# Mutating a helical minibinder against a Parcubacteria response regulator

The starting design was a 64-residue helical minibinder that rested its first and third helices against a response regulator from the Parcubacteria group.

Target sequence: MNTKVKILIIEDDKDQIFMYRFKFEKEGFAFFSARTGAEGIKTAKTEKPDLILLDLILINESGVDILEKLKADEAVKNIPVIILTNLAKKELKARAQELGIVDFIIKTQILPAELVARVKKALKI

Starting design: QEEEEEEERDRELMRILLRFIYEYLEEGRGGPEFRAALRRIIENGRFDLEEVRALFRAFRSAIQ

The predicted pose of the binder on its target:
Amino acid sequence: MNTKVKILIIEDDKDQIFMYRFKFEKEGFAFFSARTGAEGIKTAKTEKPDLILLDLILINESGVDILEKLKADEAVKNIPVIILTNLAKKELKARAQELGIVDFIIKTQILPAELVARVKKALKI
Amino acid sequence: QEEEEEEERDRELMRILLRFIYEYLEEGRGGPEFRAALRRIIENGRFDLEEVRALFRAFRSAIQ
């Protein structure tokens, strides 16, 4: 009985979602995506992913606000969150760390295989 | 102002997509000259946005 590890990405760029889906599905993960914070929170509650990848840069939204909502919601607050973003402001990184993320990753500094390895490490698999 | 910021976001997006294409074309899949050219683009950060967009479209078509 093999149950695939479920990853949710909250990312508004369709081309990036396509590429992350391609990589993670090739690696044997079940992959879900949401292009808004509201969709992301709904999907987290419905699909109960094992890990969330969250971009802090979203159209018309603050990714930190989404992270706050995720960590305040009893149904999903224990799902590990990795920040995956190009936004490297120290104040935002510090705030995300206060909220209990498990990793903070800059997209332009990581190869997709390295990202998969960081996800496996966070999940201890 | 806003147009320059949008162009910079486009370049960052393309840089991210190039990393996926580069890794997918790992050793032995693409020709050595093509892989070397792609590596230089990734490392130097200097590229023609239209060329990269065309590469990405070709890549998407090839894996579908």

The binder's L17, F20, Y24, F56, F59 and I63 lay over a hydrophobic patch formed by the target's F18, M19 and F22. Along helix 1, L13 met target D13 and Q16, while I16 and R19 reached the target loop running from K107 to L111. Binder E23 formed a salt bridge with target K23, and binder R60 formed another with target D15.

All structures, and all verdicts on whether binding rose or fell, came from computation rather than measurement. At each step a script mutated the best design so far, called the incumbent, and the variant was compared with it.

## Step 1: E12→F, E23→F, R60→M

It would seem that E12→F, E23→F and R60→M left predicted affinity far lower. The variant had no reliable placement on the target. Binder E12 had only grazed target N86 and T108, but E23 had paired with target K23 and hydrogen-bonded to the backbone of target A113. Phenylalanine can do neither, and methionine at 60 could not keep the salt bridge to target D15. The starting design stayed.

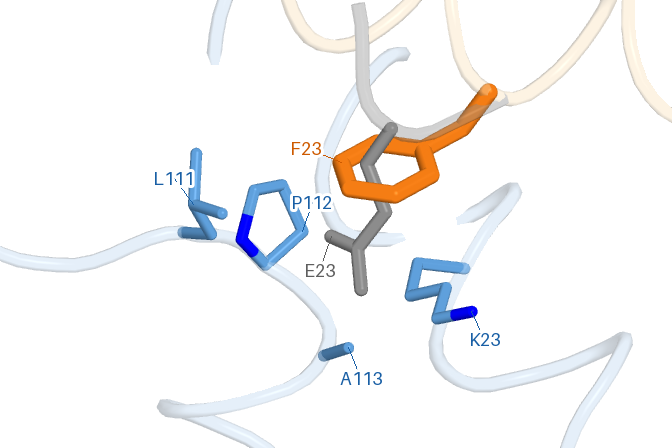
E23→F near target K23, L111, P112 and A113, with the old side chain gray, the new one orange and target residues blue. Here and below, any dashes link polar atoms that lie close in one sampled model; the discussion ignores those that don't recur across predictions.

## Step 2: F20→M, Y24→F, F59→Y

Swapped into the incumbent, F20→M, Y24→F and F59→Y impaired predicted binding. Binder F20 had nestled among target M19, Y20 and P112, with Y24 against target F22 and F59 against target M19. The mutations removed a ring, removed a hydroxyl and added another hydroxyl on this greasy surface. With no trustworthy model of the complex, their effects could not be separated.

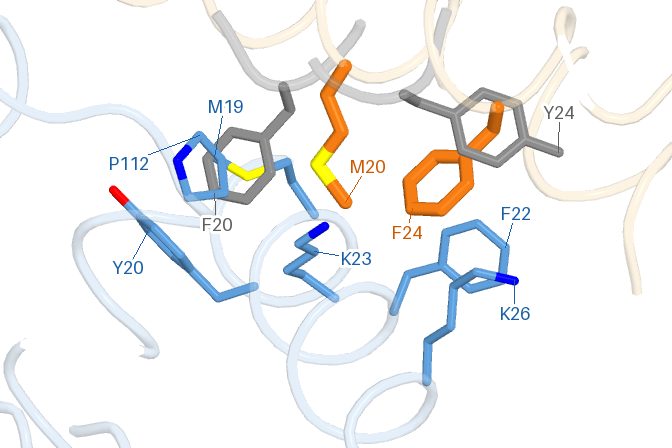
F20→M and Y24→F near target M19, Y20, F22, K23, K26 and P112.

## Step 3: L13→R, F20→M, F56→N

For the variant with L13→R, F20→M and F56→N, computed affinity declined, and the binding position became uncertain. Binder L13 had touched target D13 and Q16, and F56 had covered target D15 and M19. Losing the rings at both 20 and 56 may have left target M19 poorly enclosed.

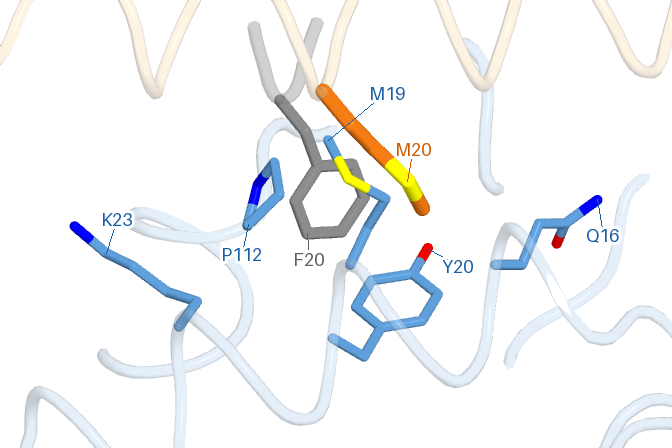
F20→M near target Q16, M19, Y20, K23 and P112.

## Step 4: R15→Y, E23→Q, R60→H

The binder with R15→Y, E23→Q and R60→H was predicted to bind more weakly than the incumbent, and it could not be placed reliably. Binder R15 had only brushed target T108. Glutamine is neutral and histidine mostly so, which probably cost the salt bridges to target K23 and D15.

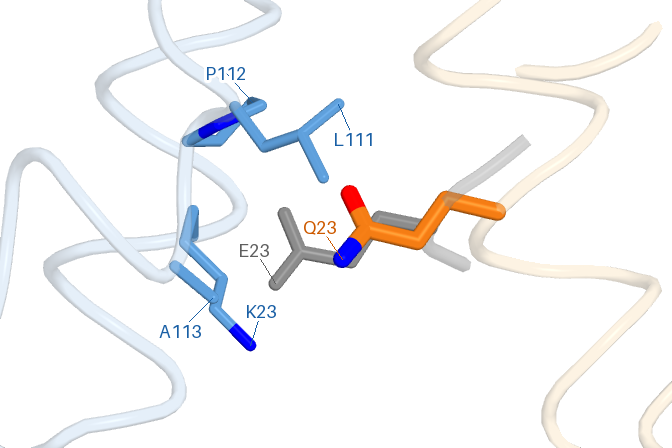
E23→Q near target K23, L111, P112 and A113.

## Step 5: E12→K, R60→Y

The modeling suggested that E12→K and R60→Y loosened binding, and it gave no dependable arrangement of the two chains. Lysine reversed a charge at the rim, near target N86 and T108. Tyrosine replaced the flexible arginine that had reached target D15 and F18, and its rigid ring may have fitted poorly there.

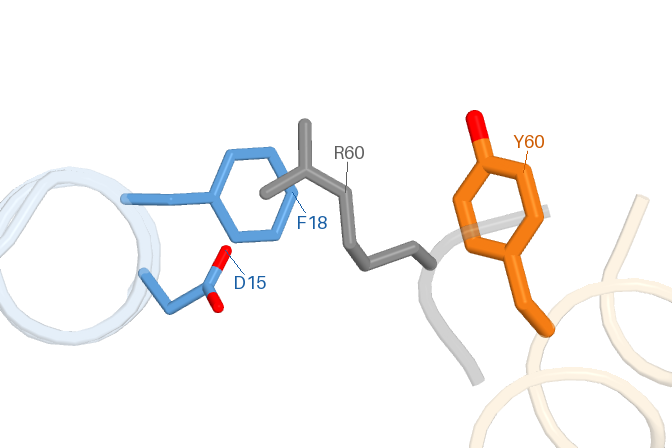
R60→Y near target D15 and F18, with the variant laid onto the earlier design's pose.

## Step 6: E12→P, L17→H, R19→K

E12→P, L17→H and R19→K appeared to leave predicted affinity lower, with the complex unresolved. Each offered a plausible cause. Proline disrupts the middle of a helix, histidine is more polar than the leucine that had met target D15 and M19, and lysine is shorter than the arginine that had hydrogen-bonded to the backbone of target T108.

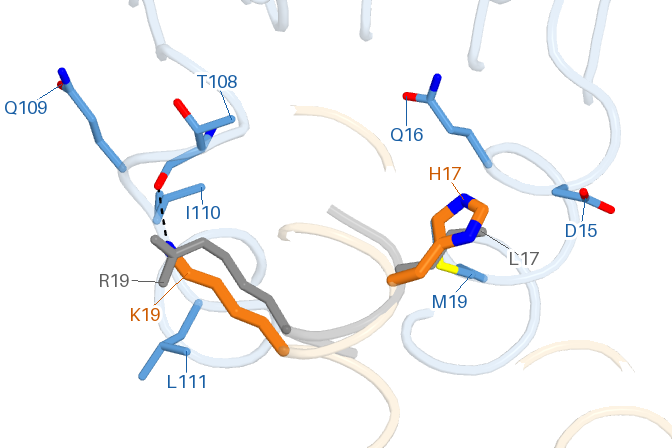
R19→K and L17→H near target D15, Q16, M19 and T108 through L111.

## Step 7: L13→Q, Y24→F, G31→S

Introduced into the incumbent, L13→Q, Y24→F and G31→S impaired computed binding. Binder L13 had met target D13 and Q16, Y24 had met target F22, and G31 sat in a loop with no lasting target contact. No convincing complex emerged to explain the loss. Y24→F had also appeared in step 2, though never alone.

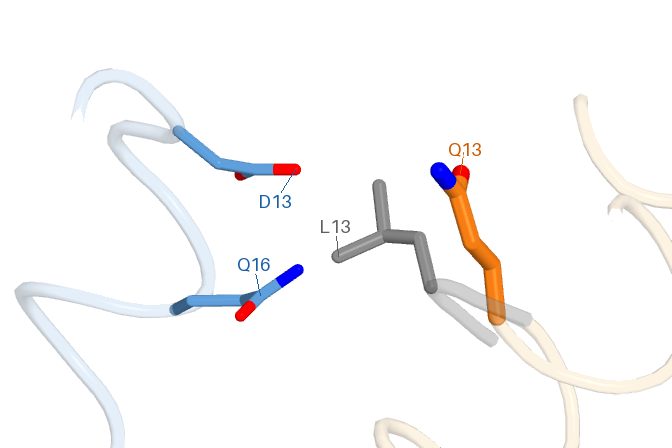
L13→Q near target D13 and Q16.

## Step 8: E8→R, R60→M

For the variant with E8→R and R60→M, predicted affinity improved greatly. Position 8 made no steady contact before or after. Binder M60 gave up the salt bridge to target D15 but kept touching target F18 and also reached F22, which suggests that a flexible, nonpolar side chain suited this aromatic patch. Binder I16 gained contact with target M19 as L17 lost it.

R60→M had also been part of the setback in step 1, so its companions there were the likelier cause. Here it could not be separated from E8→R, and both entered the new incumbent.

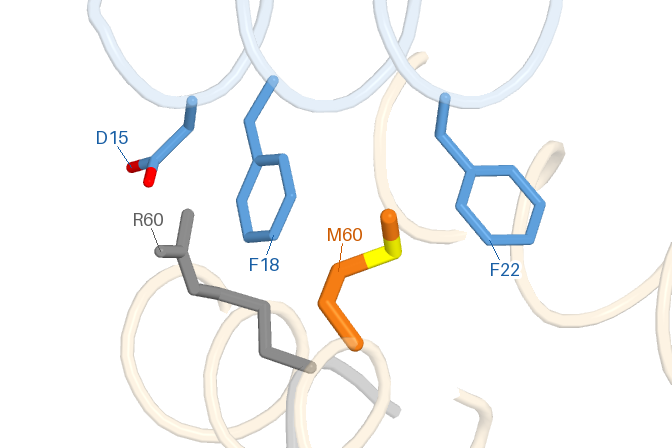
R60→M near target D15, F18 and F22.

## Step 9: Q1→G, E2→P, L13→Q

The binder with Q1→G, E2→P and L13→Q was expected to bind more strongly than the incumbent. Positions 1 and 2 stayed clear of the target, at the start of the helix, where proline is well tolerated. Binder L13 had rested on target Q16, and Q13 only skimmed target D13 and Q16. Binder I16 gained contact with target Q16, and R53 with target D15.

These modest shifts did not clearly explain the gain, but L13→Q was evidently acceptable in different company from that of step 7. All three mutations were carried forward.

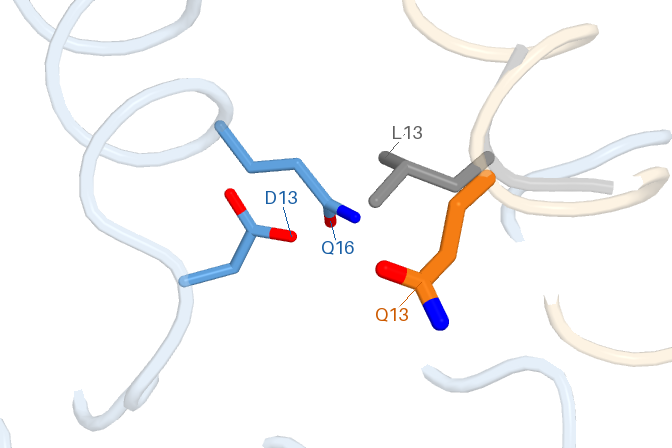
L13→Q near target D13 and Q16.

## Step 10: F56→V, R57→Y, I63→V

The modeled complex suggested that F56→V, R57→Y and I63→V tightened binding. Binder F56 had covered target D15 and M19, whereas valine only grazed M19. Y57 replaced a salt bridge to target D15 with a hydrogen bond, and V63 touched target F18 as well as F22.

On helix 1, binder E12 gained a hydrogen bond to target N86, and Q13 gained them to target D13 and Q16, although R53 lost a salt bridge to target D13. The smaller side chains may have let the binder settle differently. This variant became the incumbent.

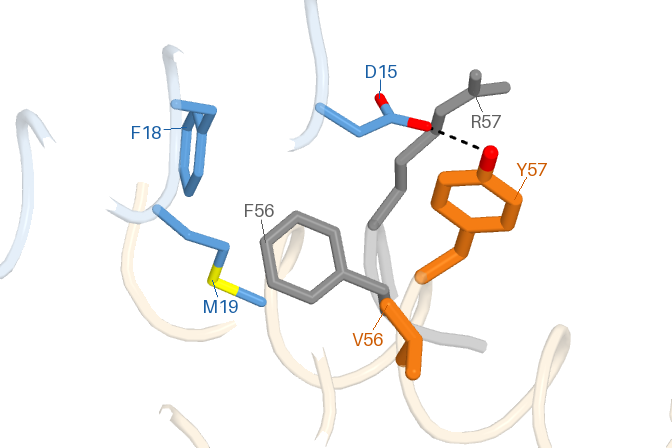
F56→V and R57→Y near target D15, F18 and M19.

## Step 11: R15→T, V56→F, Y57→R

It would seem that R15→T, V56→F and Y57→R left predicted affinity lower. Binder T15 picked up contact with target T108, F56 again covered target D15 and M19, and R57 regained its salt bridge to D15. However, the hydrogen bonds from binder E12 and Q13 disappeared. This mirrored step 10 and suggested that residues 56 and 57 influenced how helix 1 sat. The incumbent was retained.

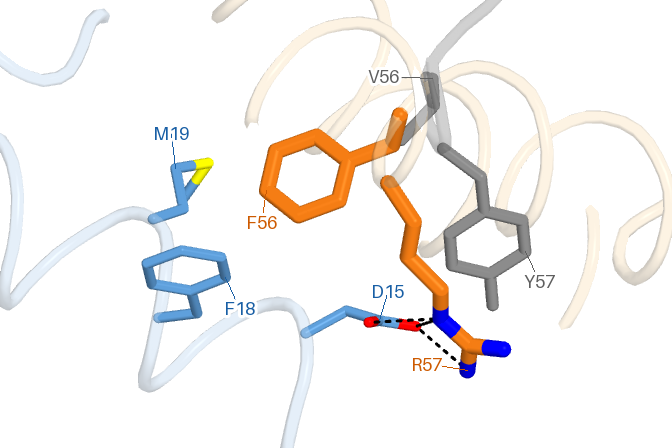
V56→F and Y57→R near target D15, F18 and M19.

## Step 12: R19→E, F59→Y

Swapped into the incumbent, R19→E and F59→Y severely impaired predicted binding, leaving no credible binding position. Binder R19 had hydrogen-bonded to the backbone of target T108 and I110, and glutamate cannot donate such bonds. Tyrosine added a hydroxyl where F59 had met the nonpolar target M19 and F22. Either could have been costly.

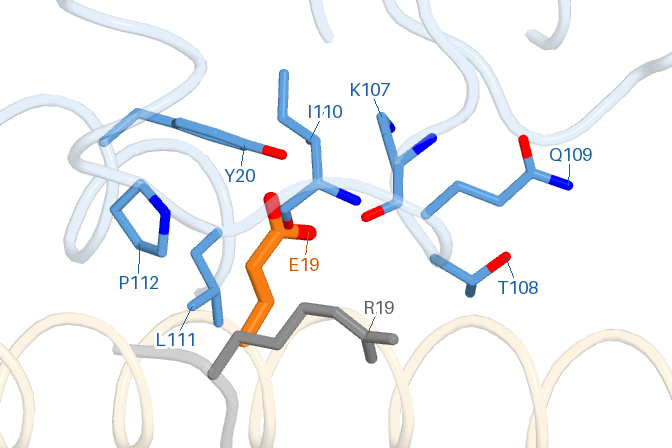
R19→E near target Y20 and K107 through P112, with the variant laid onto the earlier design's pose.

## Step 13: R19→K, V56→F

For the variant with R19→K and V56→F, computed affinity declined sharply. Binder K19 still lay against target T108 and L111 but lost the backbone hydrogen bonds, so positive charge alone did not seem to replace arginine. F56 reached target F18 and M19, while binder L17 lost its contacts with target D15, Q16 and M19. The larger ring may have lifted helix 1 away.

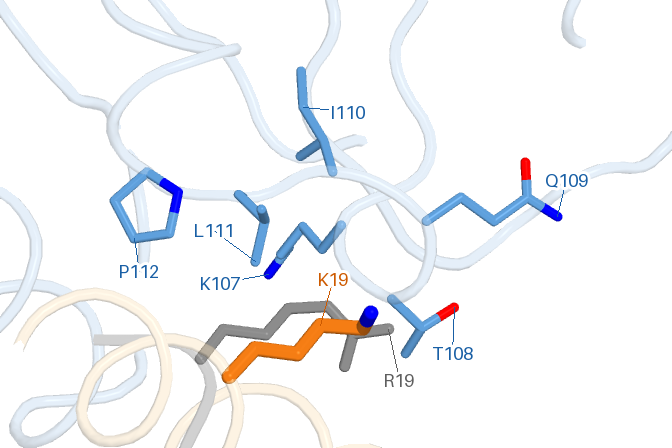
R19→K near target K107 through P112.

## Step 14: L17→I, Y57→Q, V63→T

The binder with L17→I, Y57→Q and V63→T was predicted to bind far more weakly than the incumbent, and its placement was unreliable. Isoleucine moved a branch closer to the backbone where L17 had fitted against target D15, Q16 and M19. Glutamine removed the ring beside target D15, and threonine brought a hydroxyl toward target F18 and F22. No single cause could be assigned.

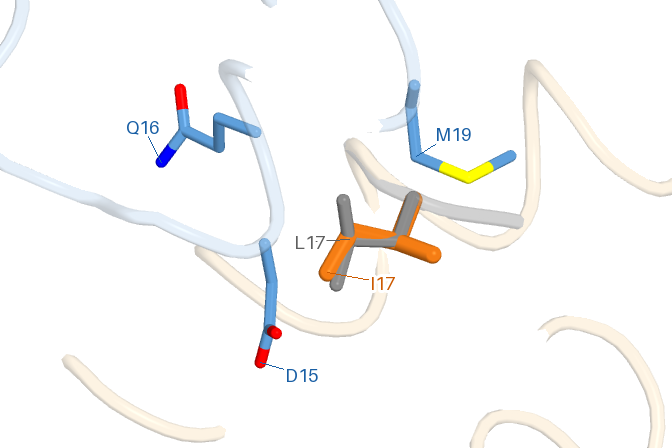
L17→I near target D15, Q16 and M19.

## Step 15: I42→R, A54→R

The modeled complex suggested that I42→R and A54→R loosened binding considerably. Neither position had steady target contact before or after, yet binder R19 lost its hold on the backbone of target I110 and its contact with L111. The effect was presumably indirect, perhaps because arginine disturbed the packing of the binder's own helices.

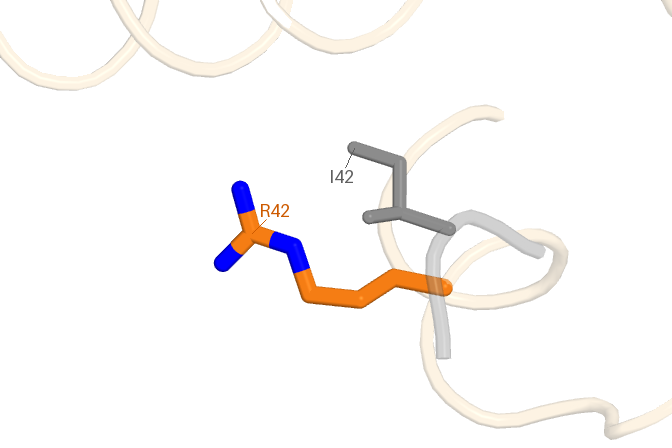
I42→R, with the old binder laid onto the new pose and no target residue close enough to be drawn.

## Step 16: I16→T, L17→F, Y57→F

I16→T, L17→F and Y57→F appeared to leave predicted affinity far lower, with no settled complex. Threonine was smaller and more polar than the isoleucine that had spanned target Q16, K107 and T108. Phenylalanine at 17 added bulk near target M19, and at 57 it lacked the hydroxyl that had bonded to target D15. Any of these might have contributed.

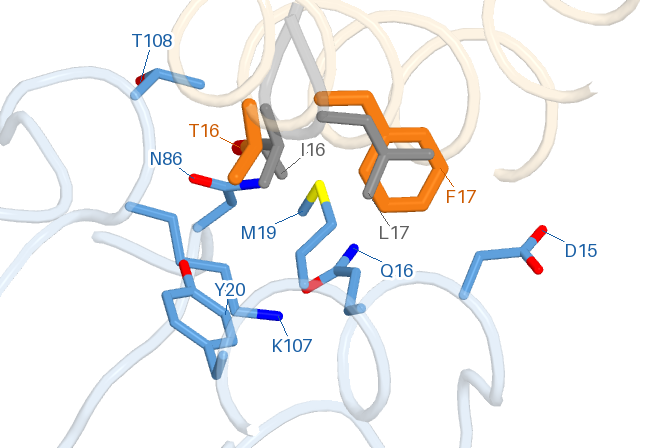
I16→T and L17→F near target D15, Q16, M19, Y20, N86, K107 and T108.

## Step 17: Y57→R, V63→I

Introduced into the incumbent, Y57→R and V63→I impaired computed binding. Binder R57 made no steady target contact, so the hydrogen bond to target D15 went unreplaced. I63 touched target F18 and F22 as valine had, but binder F59 lost contact with F22, and R19 lost its bond to the backbone of target I110.

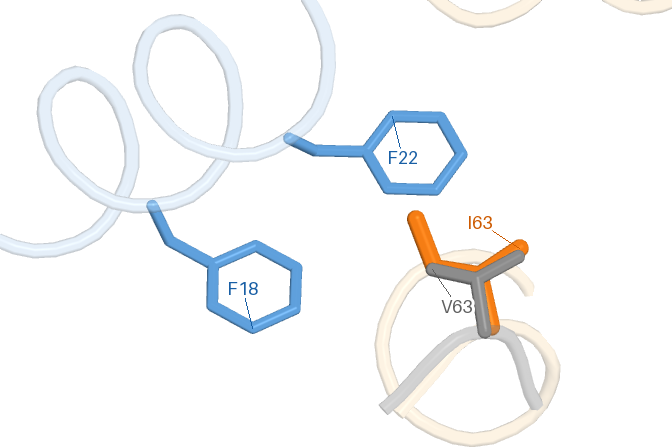
V63→I near target F18 and F22.

## Step 18: R15→T, V63→I

For the variant with R15→T and V63→I, predicted affinity declined steeply. Position 15 had no steady target contact in either form, and I63 still met target F18 and F22. Farther away, binder E12 let go of target N86, and R19 again lost its bond to target I110. The extra carbon at 63 may have shifted the binder, although the local contacts did not explain so large a drop.

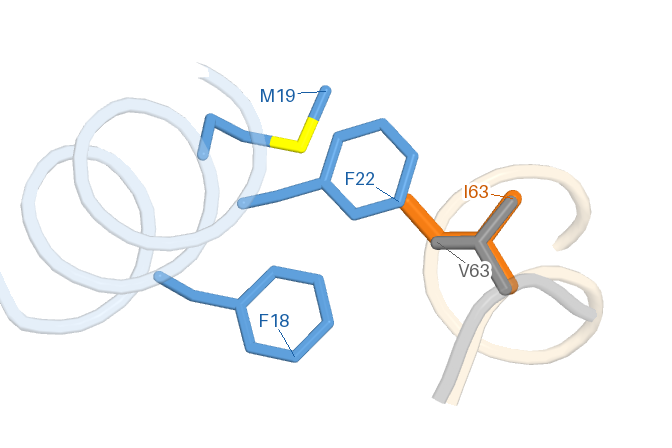
V63→I near target F18, M19 and F22.

## Step 19: E4→P, R19→L, G31→T

The binder with E4→P, R19→L and G31→T was expected to bind far more weakly than the incumbent. Positions 4 and 31 stayed off the target, though both mutations could have strained the binder's backbone. L19 kept the contacts with target T108 and L111, but its side chain could not form arginine's hydrogen bonds. Binder E12 also lost its bond to target N86. The incumbent stayed.

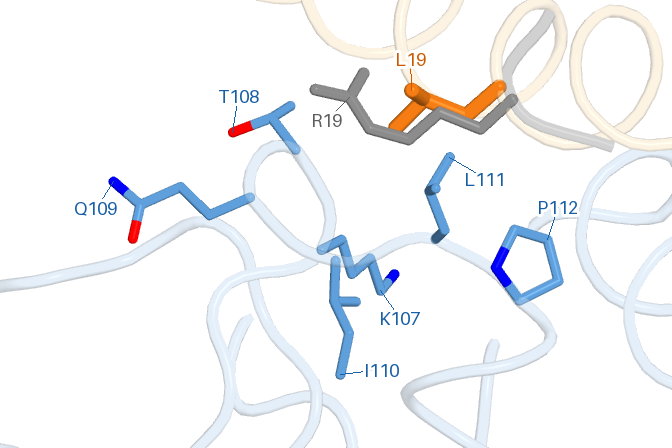
R19→L near target K107 through P112.

## The final design

The best design was the one from step 10, carrying Q1→G, E2→P, E8→R, L13→Q, F56→V, R57→Y, R60→M and I63→V. It was predicted to bind far better than the starting design, and its interface was modeled with confidence.

Final design: GPEEEEERRDREQMRILLRFIYEYLEEGRGGPEFRAALRRIIENGRFDLEEVRALVYAFMSAVQ

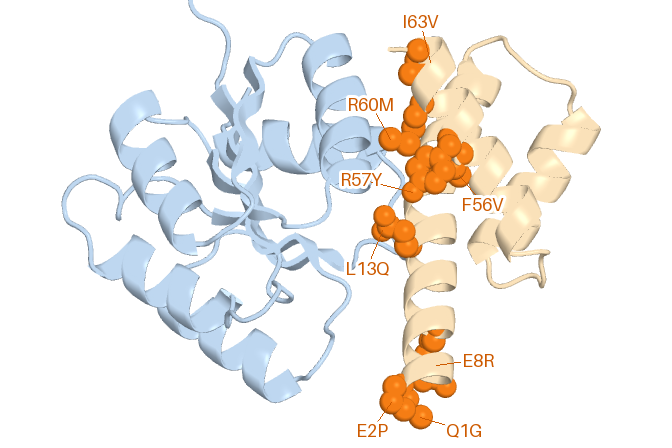
The whole final complex, with the target pale blue, the binder pale orange and the side chains that differ from the start as orange spheres.

## What this target wants from a binder

Mutations always came in groups, so the preferences at individual positions remained inferences. The predictions favored nonpolar cover for target F18, M19 and F22, supplied by binder L17, F20, Y24, F59, M60 and V63, with I16 bridging toward target K107 and T108. More bulk was not always better: the leading design had flexible methionine at 60 and small valines at 56 and 63.

Around that patch, the predictions favored well-placed polar groups. Binder R19 bonded to the backbone of target T108 and I110, and every variant replacing it fared worse. Binder E23 and E27 paired with target K23 and K26. Binder E12 bonded to target N86, Q13 to target D13 and Q16, and Y57 to target D15, which did not appear to need a salt bridge.

The predictions argued against removing the acid at binder position 23 or the ring at 20, reshaping L17, and adding hydroxyls at 59 or 63. Once the valines at 56 and 63 were in place, enlarging them was also disfavored. Even off the interface, arginines at 42 and 54 together carried a heavy predicted cost, suggesting that the binder's own helical packing needed protection too.